A binder for this site on a DeoR family transcriptional regulator from Clostridia faces a mixed chemical problem. Much of the surface is loop, with basic side chains, histidines and exposed backbone groups lying among a few hydrophobic residues. Any polar group the binder buries gives up water and needs a new partner in return.

The target sequence is: MEERRNEILKELDRKGRVKVTDLSKEFGCSEVTIRNDIKAMDIEGLLKRTHGGAVKVETETERKYSAETIYRNVTQKKQIAEAAYEFLDDRDTIIIDDASTSFYLAQEIKNHPEKRIAVVTNSLIAGNELAGVGHVELFMIGGYVTGHLAATMGDVAIQNMSKFHVDKAFIGVHSINFNVGLTSIATPQMEVKKAIMKAAEKVYVLADSSKFGGGYLSVICPTNEVDKIITDDGVSKEDIQKAKELDIPLVIA

The starting design is a helical minibinder of 90 residues: SFESMIDNEVYALLSYLADLASDYAGATKDGDDDDQADIADEQREALRKIAALKGRLSPEARATMRQALRQAIAKGLSPENRRRARRILQ

Modelled complex:
Amino acid sequence: MEERRNEILKELDRKGRVKVTDLSKEFGCSEVTIRNDIKAMDIEGLLKRTHGGAVKVETETERKYSAETIYRNVTQKKQIAEAAYEFLDDRDTIIIDDASTSFYLAQEIKNHPEKRIAVVTNSLIAGNELAGVGHVELFMIGGYVTGHLAATMGDVAIQNMSKFHVDKAFIGVHSINFNVGLTSIATPQMEVKKAIMKAAEKVYVLADSSKFGGGYLSVICPTNEVDKIITDDGVSKEDIQKAKELDIPLVIA
Amino acid sequence: SFESMIDNEVYALLSYLADLASDYAGATKDGDDDDQADIADEQREALRKIAALKGRLSPEARATMRQALRQAIAKGLSPENRRRARRILQ
Repeated sequence: MEERRNEILKELDRKGRVKVTDLSKEFGCSEVTIRNDIKAMDIEGLLKRTHGGAVKVETETERKYSAETIYRNVTQKKQIAEAAYEFLDDRDTIIIDDASTSFYLAQEIKNHPEKRIAVVTNSLIAGNELAGVGHVELFMIGGYVTGHLAATMGDVAIQNMSKFHVDKAFIGVHSINFNVGLTSIATPQMEVKKAIMKAAEKVYVLADSSKFGGGYLSVICPTNEVDKIITDDGVSKEDIQKAKELDIPLVIA
Repeated sequence: SFESMIDNEVYALLSYLADLASDYAGATKDGDDDDQADIADEQREALRKIAALKGRLSPEARATMRQALRQAIAKGLSPENRRRARRILQ
């Protein structure tokens, strides 16, 4: 019971969430047993119970700024971030944006002191993660911050981004459509991402496979204007083939 | 401006809803009823927040909201949340 509950916590730390059905299979226990463990652990404040399992207890800071997005598709985002980290060279200067996948890249950088990296970011969460990290030189971009968005935006952010010239930029997008391009839901987010792209020698897109298809009103750029698109293995065979046909450098994590 | 603040908050909610729609579609394919219920609860809460701010949106933000909601419906909202989203669109 205690050993099983410790394993549940390890899975939560690794994945950000767990399902009763998956844990039942993994541990060889009934679903009733797993639900009872989760209920008891929820009462103790060790996790937060859901209908289908449990999620990691957020810190107050995480809850306040971006809890709704950052804990979705955590496994895929970590895999993408690990792949993205392999494109960093020691002493690179980079920009990372406010995308939740960019936060997991910040964690990879923090956890690997063998590369000294200069990081420019408009992400409050990534900035908080990297503040005080000895092998990281951090520049925070100021600007307008609103609602649950944990990012600086607006003319001040755009102007300050334009003062940097960096080796690599890592940005998230809301949709990847090979006919339409990279898109953003809203113009203010799109404008900041364009400023980031202009500031970098190379541009890498970090996007889990759920971002393929569709399209939103604000077009950032054509898909062939970026140097890499890094995604997870959920990307369809059709999209992989299309990327090859268009000579778009798709990296599957 | 106050109007700009409301617009930006709704944009963040719409981005979150789009992710939830993808997750719901995945849970549907997997036949995972408990995961569907958890995702539907999160969809409902996001839609509630959007509905509460709808009347204060700029014309540009309202157009963005309408397009994003239609895409979420097509991608994967629960039956109840499809109805909620359609009421917001009226």

All structures and outcomes here are model predictions, and none has been checked by experiment. Substitutions are always in the binder, and the residues named as contact partners belong to the target.

Trial 1 applies E9A+D23E+K49Y to the starting design. On helix 1, Glu9 grazes target Gly147 and His148, and Asp23 forms a salt bridge with Arg72; Lys49 on helix 2 has no lasting contact. The set is predicted to be very harmful. The variant cannot be placed reliably on the target, so its contacts offer no explanation.

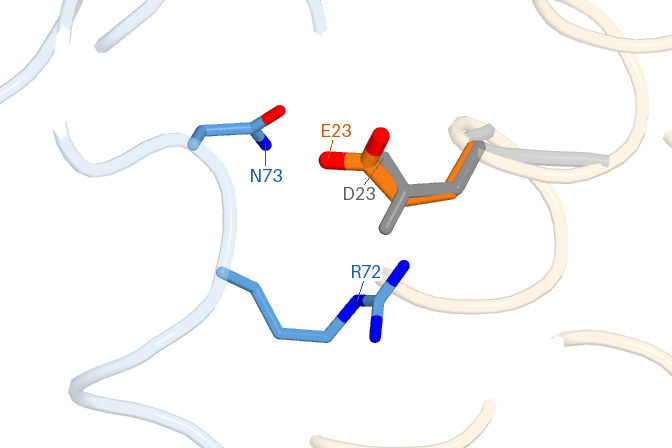
D23E is overlaid on the earlier pose near Arg72 and Asn73, with the old side chain gray, the new one orange and target residues blue. The close-ups each come from a single predicted structure, whose polar contacts are dashed; the discussion ignores those that don't recur across predictions.

Trial 2 makes S4D+N8D on helix 1, where Ser4 brushes target Tyr144 and Asn8 rests on Thr146. The pair is predicted to be harmless, and the running best stands. Asp4 has no stable partner and Asp8 lies against Tyr144, suggesting that this end of the helix tolerates added negative charge.

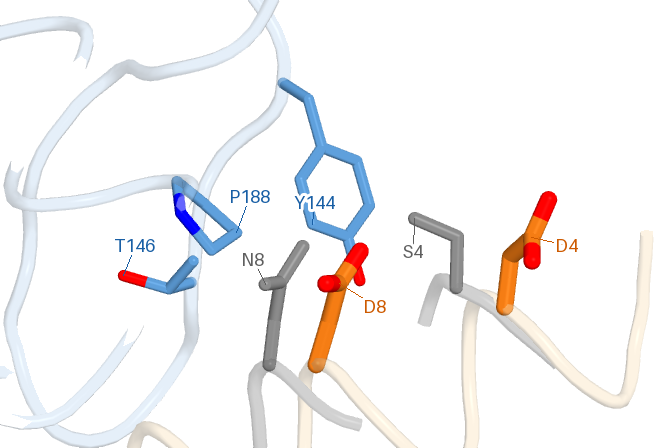
S4D+N8D is shown with target Tyr144, Thr146 and Pro188.

Trial 3 is N8I+Y11I+D41L. Asn8 meets target Thr146, Tyr11 lies on Ala186 and Pro188, and Asp41 on helix 2 hydrogen-bonds to His51. The modelled interaction gets weaker, and no dependable pose emerges. Losing either an aromatic surface or a hydrogen bond could be responsible.

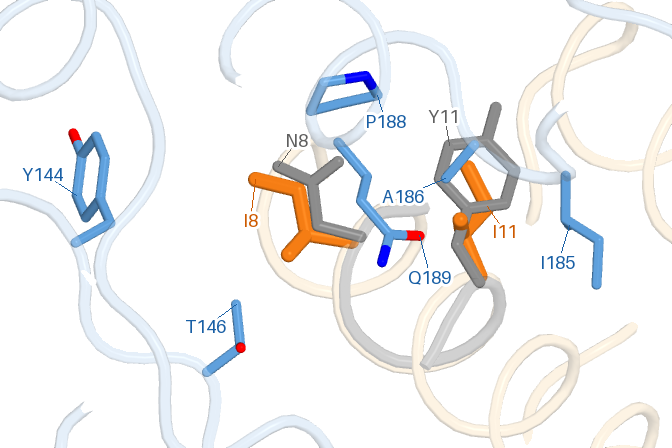
N8I+Y11I is shown with target Tyr144, Thr146, Ala186 and Pro188.

In trial 4, L20P+E60K, Leu20 on helix 1 lightly touches target Arg72, and Glu60 on helix 3 hydrogen-bonds to Thr187. The change is expected to reduce affinity. The resulting pose is uncertain. Proline lacks the amide hydrogen that a helix needs and may distort helix 1, although the charge reversal could also contribute.

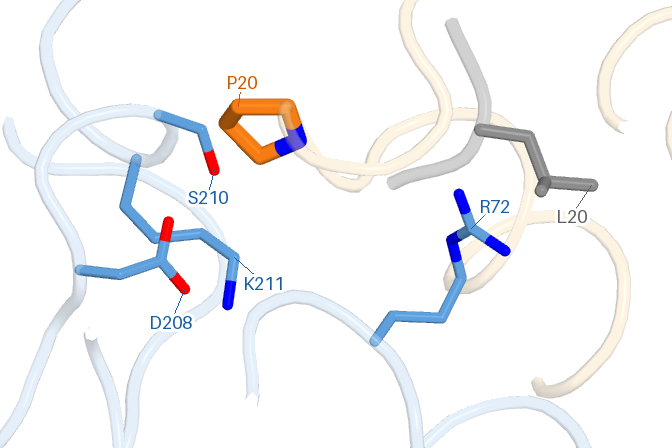
L20P is overlaid on the earlier pose near target Arg72, Ser210 and Lys211.

Trial 5 makes one substitution, D30Q, at a helix 1 position with no persistent target contact. It is predicted to be helpful and becomes the running best. Gln30 has no steady partner either, but the binder shifts: Asn8 gains contact with target Tyr144, Tyr11 with Thr187, and Ala18 with His174. Meanwhile Tyr11 leaves Ala186, Asp23 loses its salt bridge, and Glu60 loses its hydrogen bond. The benefit appears indirect, and the contacts do not show what causes the shift.

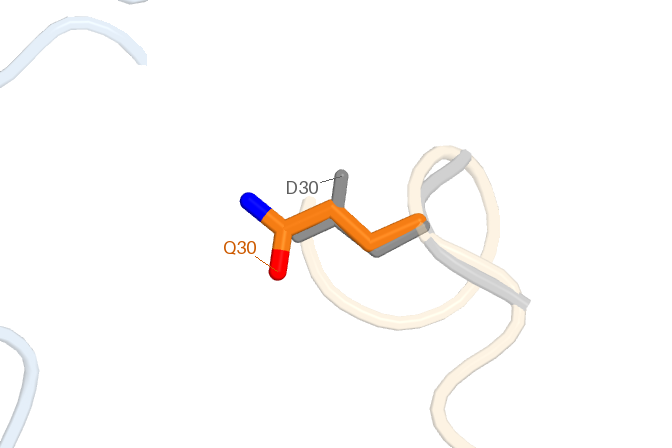
D30Q is shown with the old binder laid onto the new pose and no target residue close enough to draw.

Trial 6, S22E+D41L+K75V, spans all three helices. Ser22 sits against target Ser210 and Lys211, Asp41 bonds to His51, and Lys75 bonds to the backbone of Ser210 and Gly213 while touching Gly214. The modelled interaction weakens. Glu22 now lies on His174, Leu41 has no steady partner, and Val75 meets Leu217. Neither hydrocarbon side chain can replace the lost hydrogen bonds, which is a plausible cost.

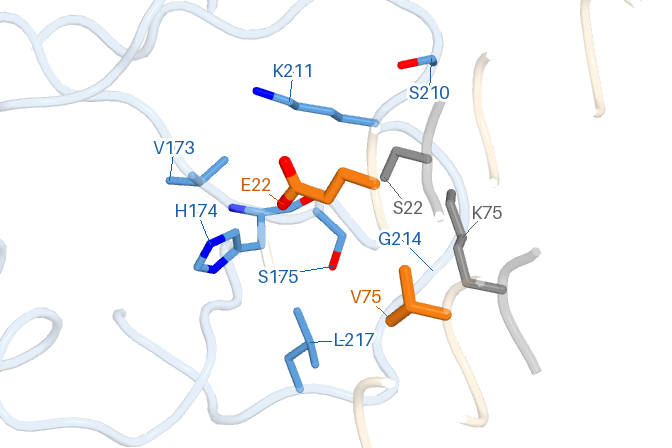
S22E+K75V is shown with target His174, Ser210, Lys211 and Leu217.

Trial 7 is M5W+Y11W on helix 1. Met5 rests on target Tyr144, and Tyr11 on Thr187 and Pro188. Predicted affinity is essentially unchanged, so the pair is not kept. Trp5 only skims Tyr144, while Trp11 keeps both partners, suggesting that either aromatic ring can cover this patch.

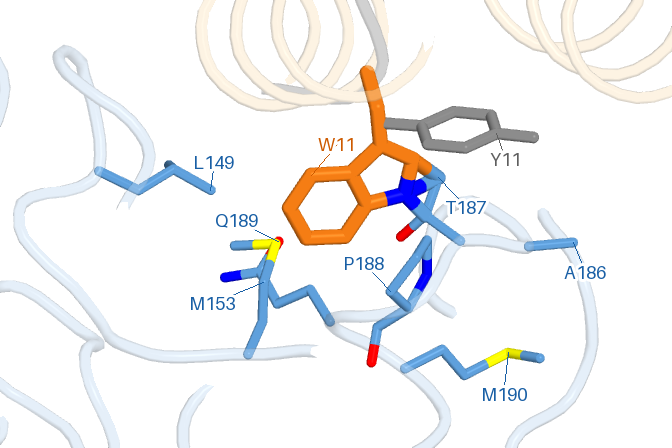
Y11W is shown with target Ala186, Thr187 and Pro188.

Trial 8 makes A18V+S22N+D35E. On helix 1, Ala18 touches target His174 and Ser22 touches Ser210 and Lys211; on helix 2, Asp35 just reaches Lys19 and Arg72. The set is expected to enhance affinity, and all three substitutions are carried forward. Val18 stays on His174, Asn22 adds a hydrogen bond to the His174 backbone, and Glu35 forms a salt bridge with Arg72. Elsewhere, Asp23 regains its bridge, Thr64 bonds to the Ala186 backbone and Gln67 to Ser218, while some packing is lost. Slightly longer side chains probably close gaps, but none can be credited alone.

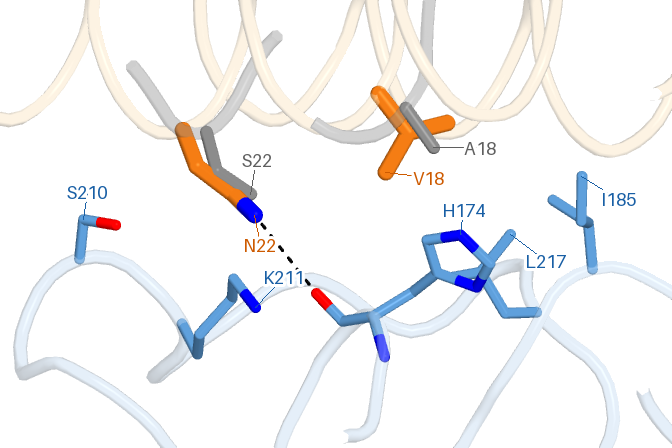
A18V+S22N is shown with target His174, Ser210 and Lys211.

Trial 9, D19W+N22Q, replaces Asp19, which grazes target Thr69, His174 and Lys211, and Asn22, which bonds to the His174 backbone. It is predicted to be harmful. Yet Trp19 settles against Thr69 and His174, and Gln22 keeps the contacts of asparagine, so the contacts do not explain the result. Added bulk, or the removal of an acid near Lys211, may matter.

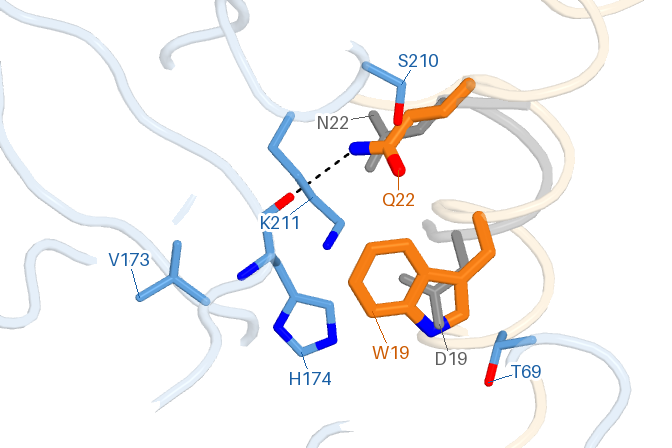
D19W+N22Q is shown with target Thr69, His174, Ser210 and Lys211.

Trial 10 makes R70Q+Q71Y on helix 3. Arg70 leans on target Tyr216, while Gln71 bonds to the backbone of Gly215 and Tyr216 and touches Leu217. The modelled interaction gets stronger, giving a new running best. Gln70 makes no lasting contact, but Tyr71 hydrogen-bonds to Ser175 and spreads over Gly215, Tyr216 and Leu217. Binder Lys75 gains a bond to the Gly213 backbone, and Asp23 loses its bridge. A broad ring with a polar tip seems suited to this loop, though its effect is not separated from that of R70Q.

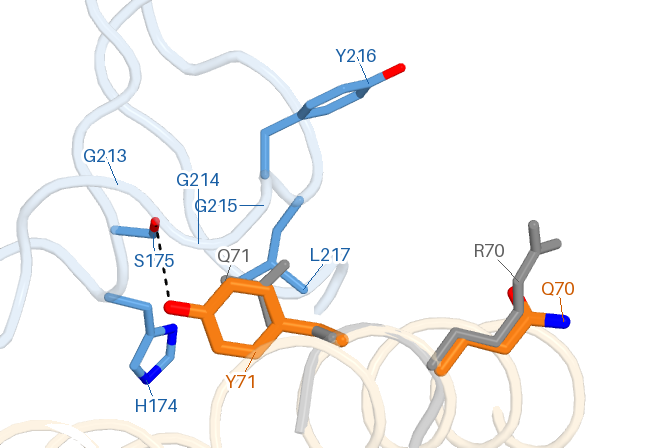
R70Q+Q71Y is shown with target Ser175, Gly215, Tyr216 and Leu217.

In trial 11, E42Q+A68K, Glu42 on helix 2 forms a salt bridge with target Arg72, and Ala68 on helix 3 brushes Ile185 and Leu217. The pair is expected to reduce affinity sharply. Gln42 keeps only a hydrogen bond to Arg72, Lys68 presses on the two hydrophobic residues, and binder Thr64 and Gln67 lose their bonds to the Ala186 backbone. A long, charged side chain may wedge helix 3 away, and the lost ion pair may add to the cost.

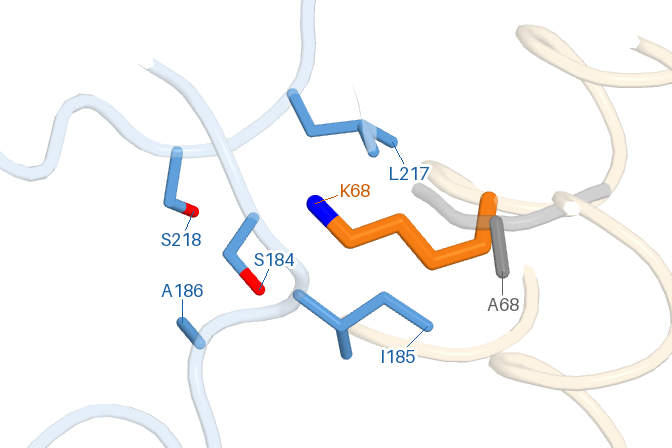
A68K is shown with target Ile185, Ala186 and Leu217.

Trial 12 is Y16L+Q30D on helix 1. Tyr16 covers target Ala67, Glu68 and Thr69, while Gln30 has no regular partner. The pair is predicted to be harmless but is not retained. Leu16 touches only Glu68 and Asp30 stays free, while binder Asn8 bonds to Tyr144 and Asp23 bridges to Arg72. Since this undoes D30Q, the value of glutamine may depend on context, or Y16L may offset its loss.

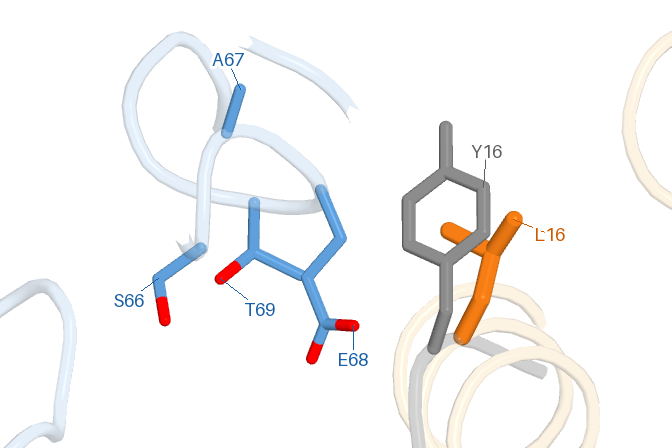
Y16L is shown with target Ala67, Glu68 and Thr69.

Trial 13 makes S15V+D34I+A37L. Ser15 on helix 1 hydrogen-bonds to target His174. On helix 2, Asp34 pairs with Arg35 and touches His51 and Gly52, and Ala37 meets His51. Expected affinity hardly moves, and the running best stands. Val15 lies against His174 and Ile185, and Ile34 and Leu37 both touch His51. Nonpolar contact may compensate for the lost polar bonds.

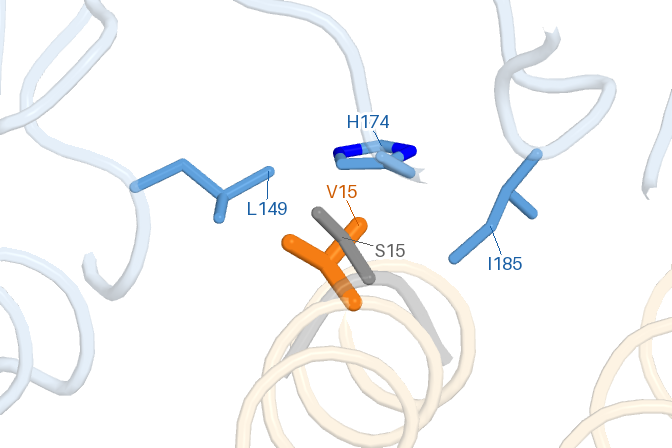
S15V is shown with target Leu149, His174 and Ile185.

Trial 14 is N22L+K29Y+D34T. On helix 1, Asn22 and Lys29 bond to the target backbone at His174 and Gly234 respectively, while Asp34 pairs with Arg35. The modelled interaction gets much weaker. Leu22 touches Lys211, Tyr29 has no steady partner, and Thr34 keeps only Gly52. Binder Lys75 also trades its backbone bonds at Ser210 and Phe212 for one at Gly214. Because trial 13 tolerates losing the Asp34 bridge, the missing backbone bonds are the likelier cause.

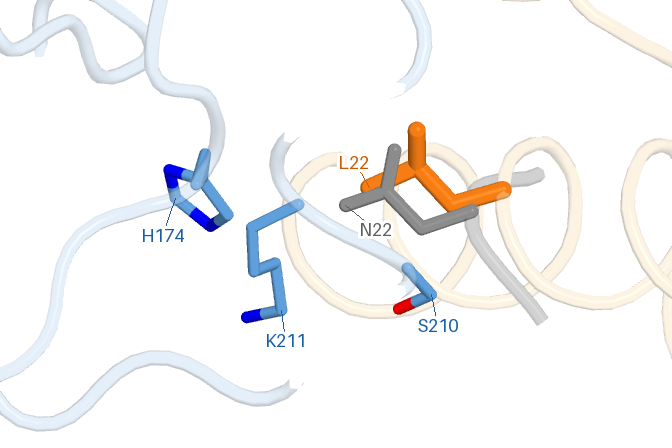
N22L is shown with target His174, Ser210 and Lys211.

Trial 15, Y16H, changes the ring that covers target Ala67, Glu68 and Thr69. It is predicted to be harmless and is not adopted. His16 only skims Glu68 and Thr69, which, together with the leucine variant, suggests that broad contact here contributes little.

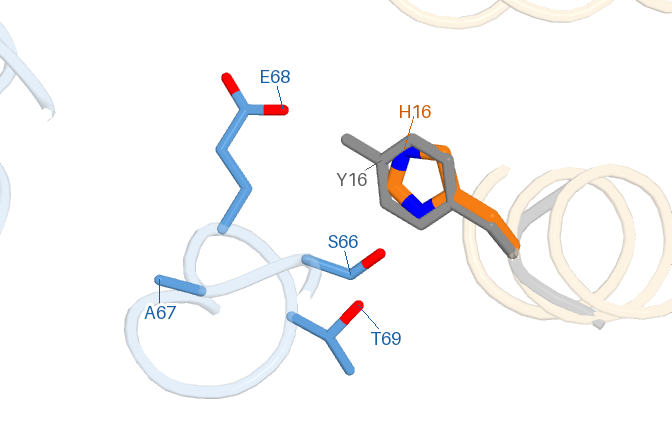
Y16H is shown with target Ala67, Glu68 and Thr69.

The overall best is the design from trial 10, which carries A18V+S22N+D30Q+D35E+R70Q+Q71Y and is predicted to bind far better than the start.

Its sequence is: SFESMIDNEVYALLSYLVDLANDYAGATKQGDDDEQADIADEQREALRKIAALKGRLSPEARATMRQALQYAIAKGLSPENRRRARRILQ

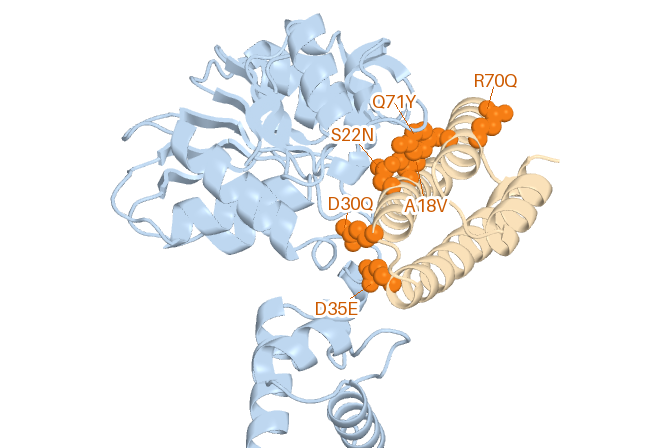
The final complex is shown with the target pale blue, the binder pale orange and the side chains that differ from the start as orange spheres.

The predictions favor a binder that hydrogen-bonds to this target's exposed backbone: a short amide at binder position 22 for His174, lysine at 75 for Ser210, Phe212 and Gly213, and Thr64 and Gln67 for Ala186, with Lys29 possibly helping at Gly234. They also favor an aromatic ring at 11 over target Thr187 and Pro188, a compact hydrophobic residue at 18 against His174, and tyrosine at 71 across Ser175 and the Gly215 to Leu217 loop. On helix 2, the favored pattern has glutamates at 35 and 42 facing target Arg72, and aspartates at 38 and 41 bonding to His51, although position 38 is never varied.

Binder positions 4, 5, 15, 16 and 37 look more permissive. The changes to avoid, each inferred from combined substitutions, are a bulky charged residue at 68, tryptophan at 19, proline within helix 1, loss of the charge at 42, and hydrocarbon side chains in place of the hydrogen-bonding ones at 22, 41 and 75.